# Mutating an antibody against a GIY-YIG nuclease family protein

The target is a GIY-YIG nuclease family protein from Bacteroidota.

Target sequence (residues cited without a prefix): MSNVRDTYKYWFKVGNLKVHCGSTNNLAIRERQHQNSGRYTTYNGAKFYWKDGHIVQEGNMTTKDAALEWERQNGCNDNWG

Starting antibody Fv (heavy chain H:, light chain L:, each numbered sequentially): VH: EVQLVESGGGLIQPGGSLRLSCAASGFTFSSYSMSWVRQAPGKGLEWVSVIDDGGSTYYADSVKGRFTISRDNSKNTLYLQMSSLRAEDTAVYYCARTKNLGSDYWGQGTMVTVSS VL: DIQMTQSPFTLSASVGDRVTITCRASQSIIILLNWYQQKPGKAPKLLIYAAKILQSGVPSRFSGSESGTDFTLTISSLQPEDFATYYCQQNYDNPLTFGQGTKVEIK

Folding the sequences together gives this model.
């Protein structure tokens, strides 16, 4: 099932600001991970705690490989501690 | 050098229409959000509108339905179409380059006077 | 809409004074608060973004801080060129909103 479309792309937002992006097979679990985290990402020199933002889905579900390529194209480097 | 030059201001009667332009240079225009901010004589700053790099638009409640922001990336130009103008729209209108965290470059402003 | 309440409206100070201007948001804006300086006849200039990060080229005598919904701009030692009006602005949610401004007059 290497071509299964089971992956969500998303933006992490604080208010209106897109701070970070990523992909997951389960948006609800990722949101809970953020809400339970004491860690942060850095954007333009400022710390943005994961619990202070929210996830917005980007487009339709895609394959894992396509989502990872989208992450690479958008600079969604993993800054999860 | 980043430059933003507003034009199109002037004197107009209430109910009239006016189109402002902002010519941008010295940066990749299509990569930035662009804003209009106004300042009535002797008063403070008021955000009017923003258009992001993807073309999504947002407006202050005081101008929603009357003003339309747009951009032409091929001409590096930002526009504000104003209609149904009122006396309270009298202000200097600034064009500003906006990156997610703030407006780091501003034009000189163009004056719009709405008077009977 | 998020209201930004700025104080004082006018402030008179001498060169060398420590000056503090405050801004309160009507709801949480996390750290998404900017400070602008505007001199007479000029466009605003961004001083501080994300509550406390200085924009490039801004002198280190300027600083920002936050506590909950209360934000401050501090000028540690006022200089003649700091005579201006200062505005806070939230960029957390639309419509973006400014405080009403604080005019700093140098005696």

All structures and binding outcomes here are computed, and none has been tested experimentally.

## Step 1

Q: Do L:I30A and L:Y92E reduce predicted affinity for the target?

A: Yes, sharply. In the starting design, our first working design, L:I30 in CDR-L1 rests against V14 and D52. L:Y92 in CDR-L3 covers V14 and G15 and forms a backbone hydrogen bond with N16. The variant has no reliable pose, but shrinking one side chain and charging the other plausibly strips nonpolar cover from V14.

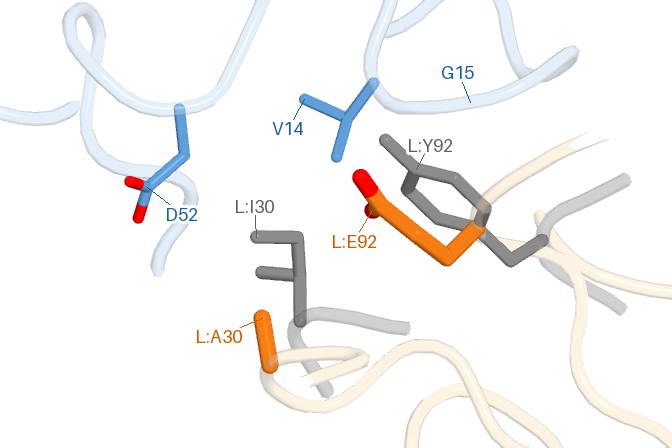
L:I30A and L:Y92E near V14, G15 and D52, with old side chains gray, new ones orange and target residues blue. Here and below, any dashes link polar atoms that lie close in one sampled model; the discussion ignores those that don't recur across predictions.

## Step 2

Q: Are L:I31Y and L:Y49K likely to harm binding?

A: Yes, the predicted harm is large. L:I31 normally leans on F48, while the framework residue L:Y49 hydrogen-bonds to the N44 backbone. The variant cannot be placed with confidence, so crowding near F48 and loss of that bond are only possible explanations.

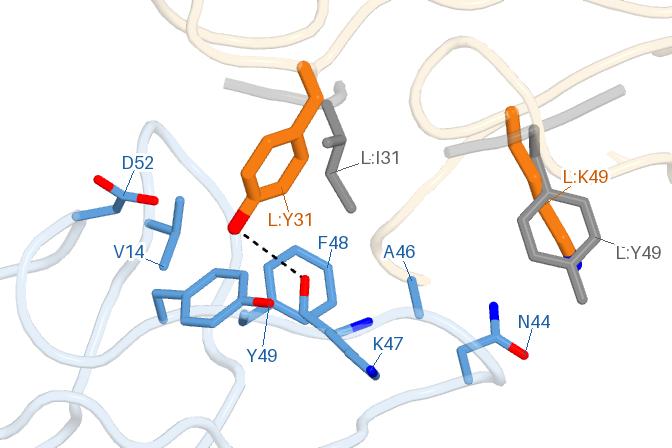
L:I31Y and L:Y49K with target residues including N44 and F48.

## Step 3

Q: With L:L32F and L:N94S, is predicted binding tighter, looser or the same?

A: Much looser. L:L32 sits against a hydrophobic patch of V14, L17 and F48, whereas L:N94 only grazes N16. No dependable pose emerges. A rigid ring may fit the patch poorly, though the serine could also contribute.

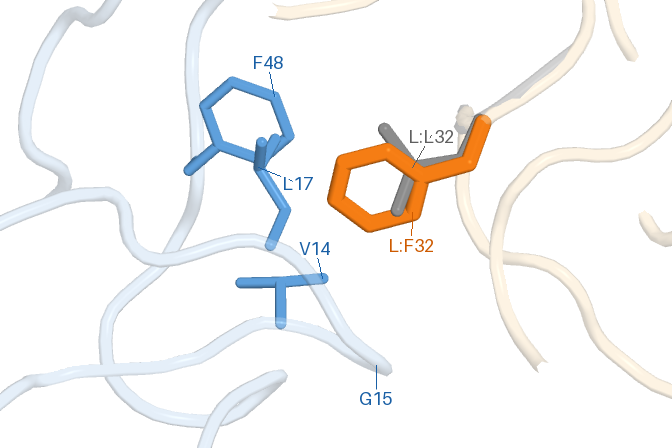
L:L32F overlaid on the working design's pose, beside V14, G15, L17 and F48.

## Step 4

Q: What are L:I31Q and L:L32F likely to do to binding?

A: Likely diminish it. L:Q31 retains the F48 contact and hydrogen-bonds to the K47 backbone, while L:F32 adds G15 to leucine's partners. Elsewhere, H:D53 gains a salt bridge with K18, but L:I30 loses V14, L:I53 loses G45, and H:L101 trades N44 for F48. The new contacts may come at the expense of the overall fit.

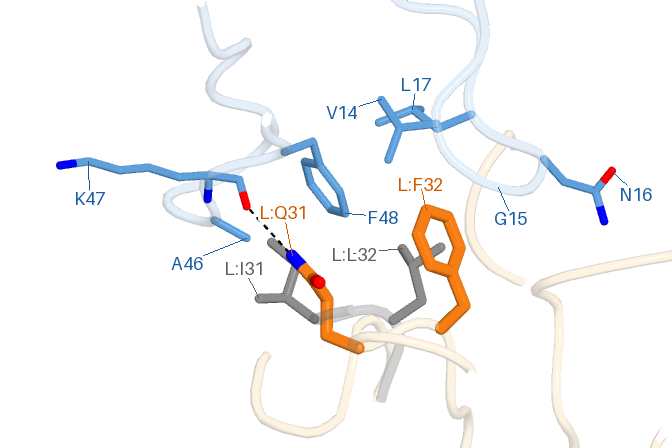
L:I31Q and L:L32F with V14, G15, L17, K47 and F48.

## Step 5

Q: Does the variant with H:L101F and L:Y92R hold the target more tightly?

A: Seemingly not; its predicted grip loosens greatly. H:L101 in CDR-H3 lies against L17, Y43 and N44, and L:Y92 covers V14 and G15. Arginine puts a charge beside that nonpolar surface, but without a trustworthy pose the cause stays unclear.

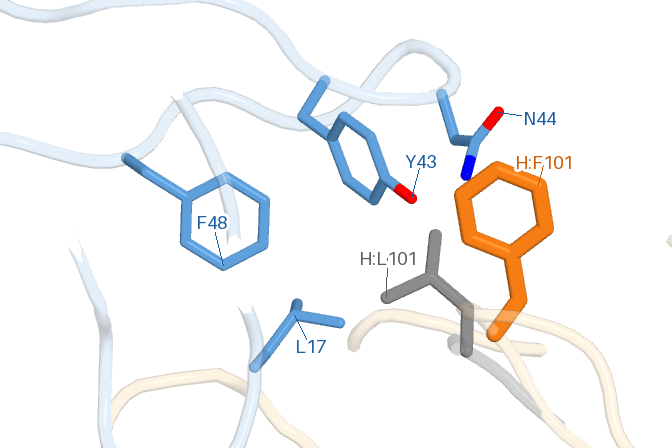
H:L101F overlaid on the working design's pose, near L17, Y43, N44 and F48.

## Step 6

Q: Would H:N100Y and L:I31T be expected to mature affinity?

A: No, they erode predicted affinity. H:N100 touches L17 and Y43 and hydrogen-bonds to the latter. Tyrosine gives all that up for contact with N44. L:T31 still meets F48, but L:L32 loses L17 and H:L101 loses N44. The missing hydrogen bond and thinner cover on L17 are plausible costs.

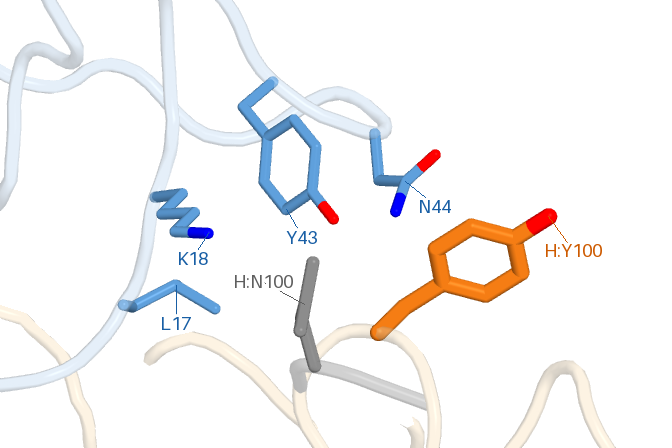
H:N100Y with L17, K18, Y43 and N44.

## Step 7

Q: Do L:I31L and L:L32N reduce predicted affinity?

A: Yes, severely, and no convincing pose remains. The first mutation reshapes a hydrophobic side chain beside F48. The second offers a polar amide to V14, L17 and F48, whose side chains cannot hydrogen-bond with it, making it the likelier culprit.

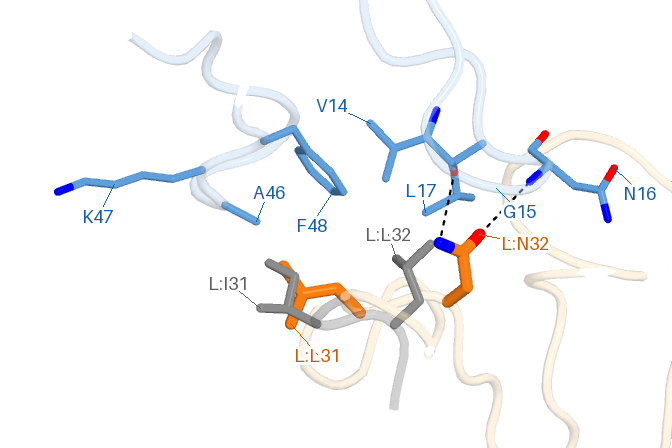
L:I31L and L:L32N with target residues including V14, L17 and F48.

## Step 8

Q: Are H:L101W and L:A50F likely to harm binding?

A: No, they are predicted to help, and this becomes the working design. L:A50 in CDR-L2 hardly reaches A46, but phenylalanine spans L17, Y43, A46 and F48. Meanwhile, H:W101 keeps only N44 of leucine's three partners, and H:N100 stops packing against Y43. The L:F50 ring appears to fill unused hydrophobic space, although its effect cannot be separated from tryptophan's.

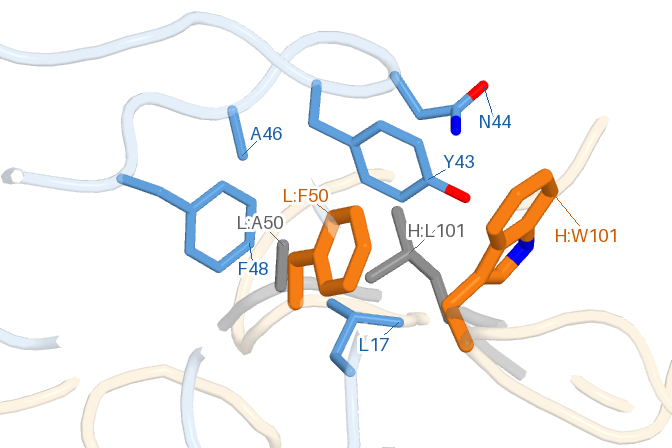
H:L101W and L:A50F with L17, Y43, N44, A46 and F48.

## Step 9

Q: Do L:L32I and L:Y92R make predicted binding tighter, looser or the same?

A: Looser. Isoleucine keeps leucine's three partners. L:R92 preserves the backbone hydrogen bond with N16 and adds another, but abandons V14 and G15. L:N91 also gains a bond to N16, and H:N100 packs against Y43 again. These gains apparently fail to replace the tyrosine ring, though isoleucine's branching may matter too.

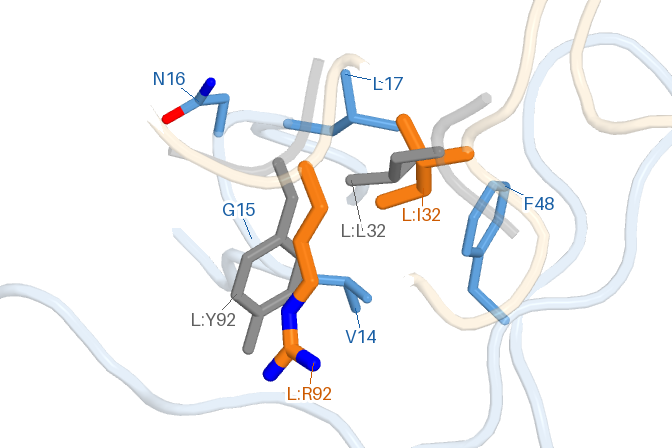
L:L32I and L:Y92R with V14, G15, N16, L17 and F48.

## Step 10

Q: What are H:N100Q and L:I53L likely to do to binding?

A: Likely enhance it, so both join the working design. Glutamine retains the L17 contact and Y43 hydrogen bond, and it also reaches K18, packing against it and bonding to its backbone. In CDR-L2, L:L53 keeps G45 but lets go of A46. The amide's extra carbon of reach is the more persuasive explanation.

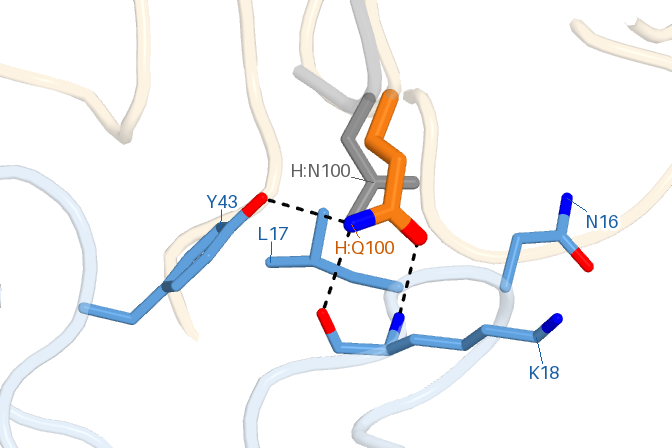
H:N100Q with N16, L17, K18 and Y43.

## Step 11

Q: Does the variant with L:N91D and L:N94Q hold on more tightly?

A: Seemingly not; its predicted grip loosens. L:N94 hydrogen-bonds to N16 in the current working design, whereas glutamine merely brushes it. Position L:91 stays at the fringe of N16 but gains a negative charge. Either the lost bond or that charge could be responsible.

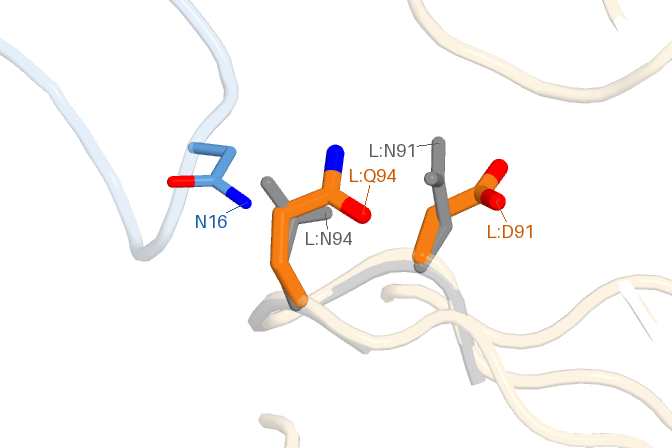
L:N91D and L:N94Q beside N16.

## Step 12

Q: Would L:I30F and L:I31V be expected to mature affinity?

A: No, predicted affinity declines. L:F30 still meets V14 and D52, and L:V31 still meets F48. With the partners unchanged, the contacts do not explain the loss.

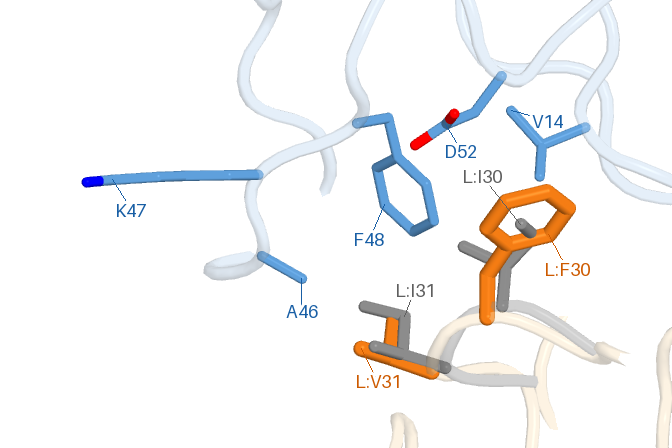
L:I30F and L:I31V with V14, A46, K47, F48 and D52.

## Step 13

Q: Do H:W101Q and L:I30S reduce predicted affinity?

A: Yes, by a wide margin. H:W101, which now lies against both Y43 and N44, gives way to a glutamine that only hydrogen-bonds to N44. L:S30 loses D52 and scarcely reaches V14. Smaller, polar side chains probably leave both areas poorly packed.

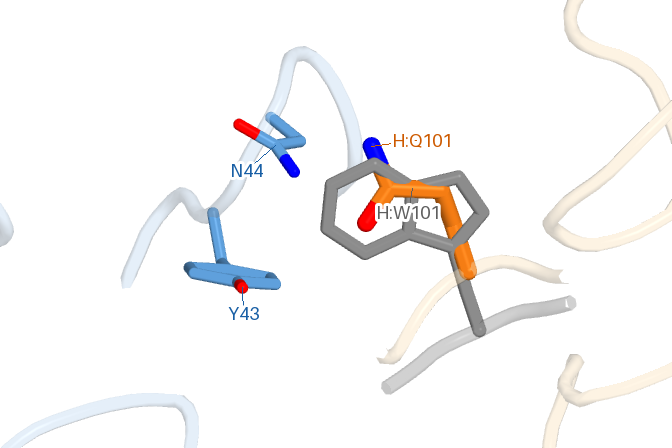
H:W101Q beside Y43 and N44.

## Step 14

Q: Are L:I30L and L:F50L likely to harm binding?

A: Yes, they are predicted to weaken it. L:L50 only skims the surface that phenylalanine covered. L:L30 keeps D52 but loses V14, as do L:L32 and L:Y92, and L:L53 slips off G45. Both replacements are hydrophobic, which suggests that size and shape matter here too.

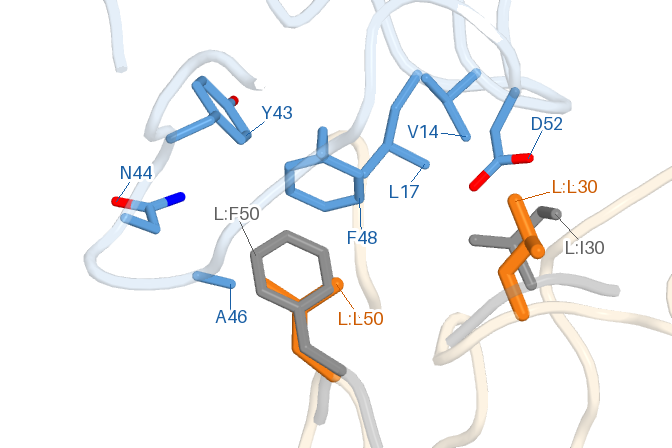
L:I30L and L:F50L with V14, L17, Y43, A46, F48 and D52.

## Step 15

Q: With L:L53I and L:N94H, is predicted binding tighter, looser or the same?

A: About the same, so the working design stands. Isoleucine trades packing on G45 for glancing contact with N44 and G45, and histidine loses the hydrogen bond to N16. That bond therefore seems dispensable, which casts some suspicion on L:N91D in step 11.

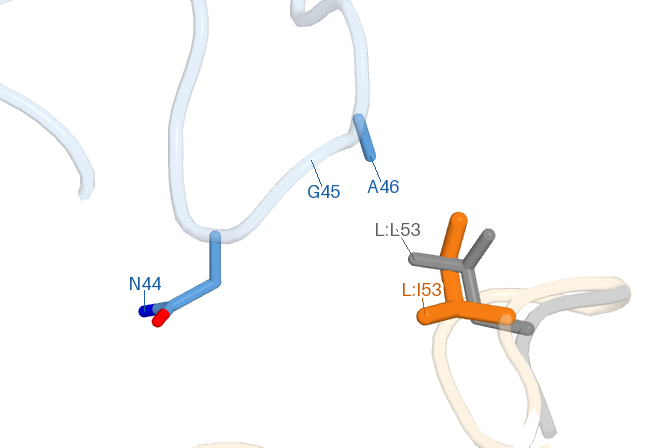
L:L53I near N44, G45 and A46.

## The resulting design

The best design comes from step 10 and carries H:N100Q, H:L101W, L:A50F and L:I53L. Its predicted binding is far better than the starting design's, with moderate confidence in the modelled interface.

Final sequence: VH: EVQLVESGGGLIQPGGSLRLSCAASGFTFSSYSMSWVRQAPGKGLEWVSVIDDGGSTYYADSVKGRFTISRDNSKNTLYLQMSSLRAEDTAVYYCARTKQWGSDYWGQGTMVTVSS VL: DIQMTQSPFTLSASVGDRVTITCRASQSIIILLNWYQQKPGKAPKLLIYFAKLLQSGVPSRFSGSESGTDFTLTISSLQPEDFATYYCQQNYDNPLTFGQGTKVEIK

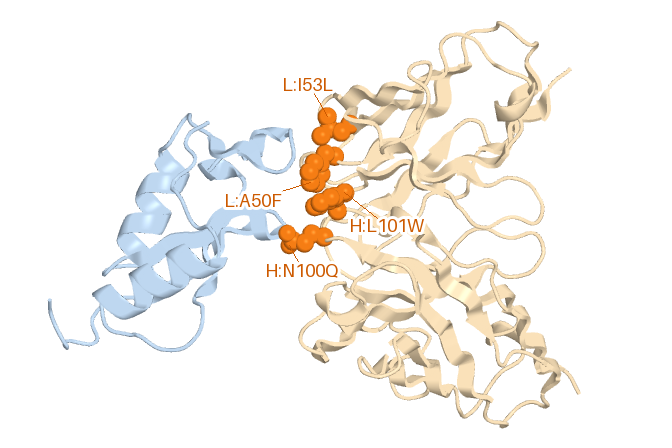
The final complex, with the target pale blue, the binder pale orange and the mutated side chains as orange spheres.

## What this target wants

The predictions favor close hydrophobic cover over V14, L17, Y43 and F48. That means aliphatic L:I30, L:I31 and L:L32, with aromatic rings at L:F50 and L:Y92. In the heavy chain, they favor bulky H:W101 against Y43 and N44, and the long amide of H:Q100 bonding to Y43 and the K18 backbone. Positions L:53 and L:94 look more forgiving.

Mutations came in pairs, so individual preferences remain inferences. Still, the predictions argue against small or polar residues at L:30–32, added rings at those positions, charge at L:92, and trading established packing for extra hydrogen bonds.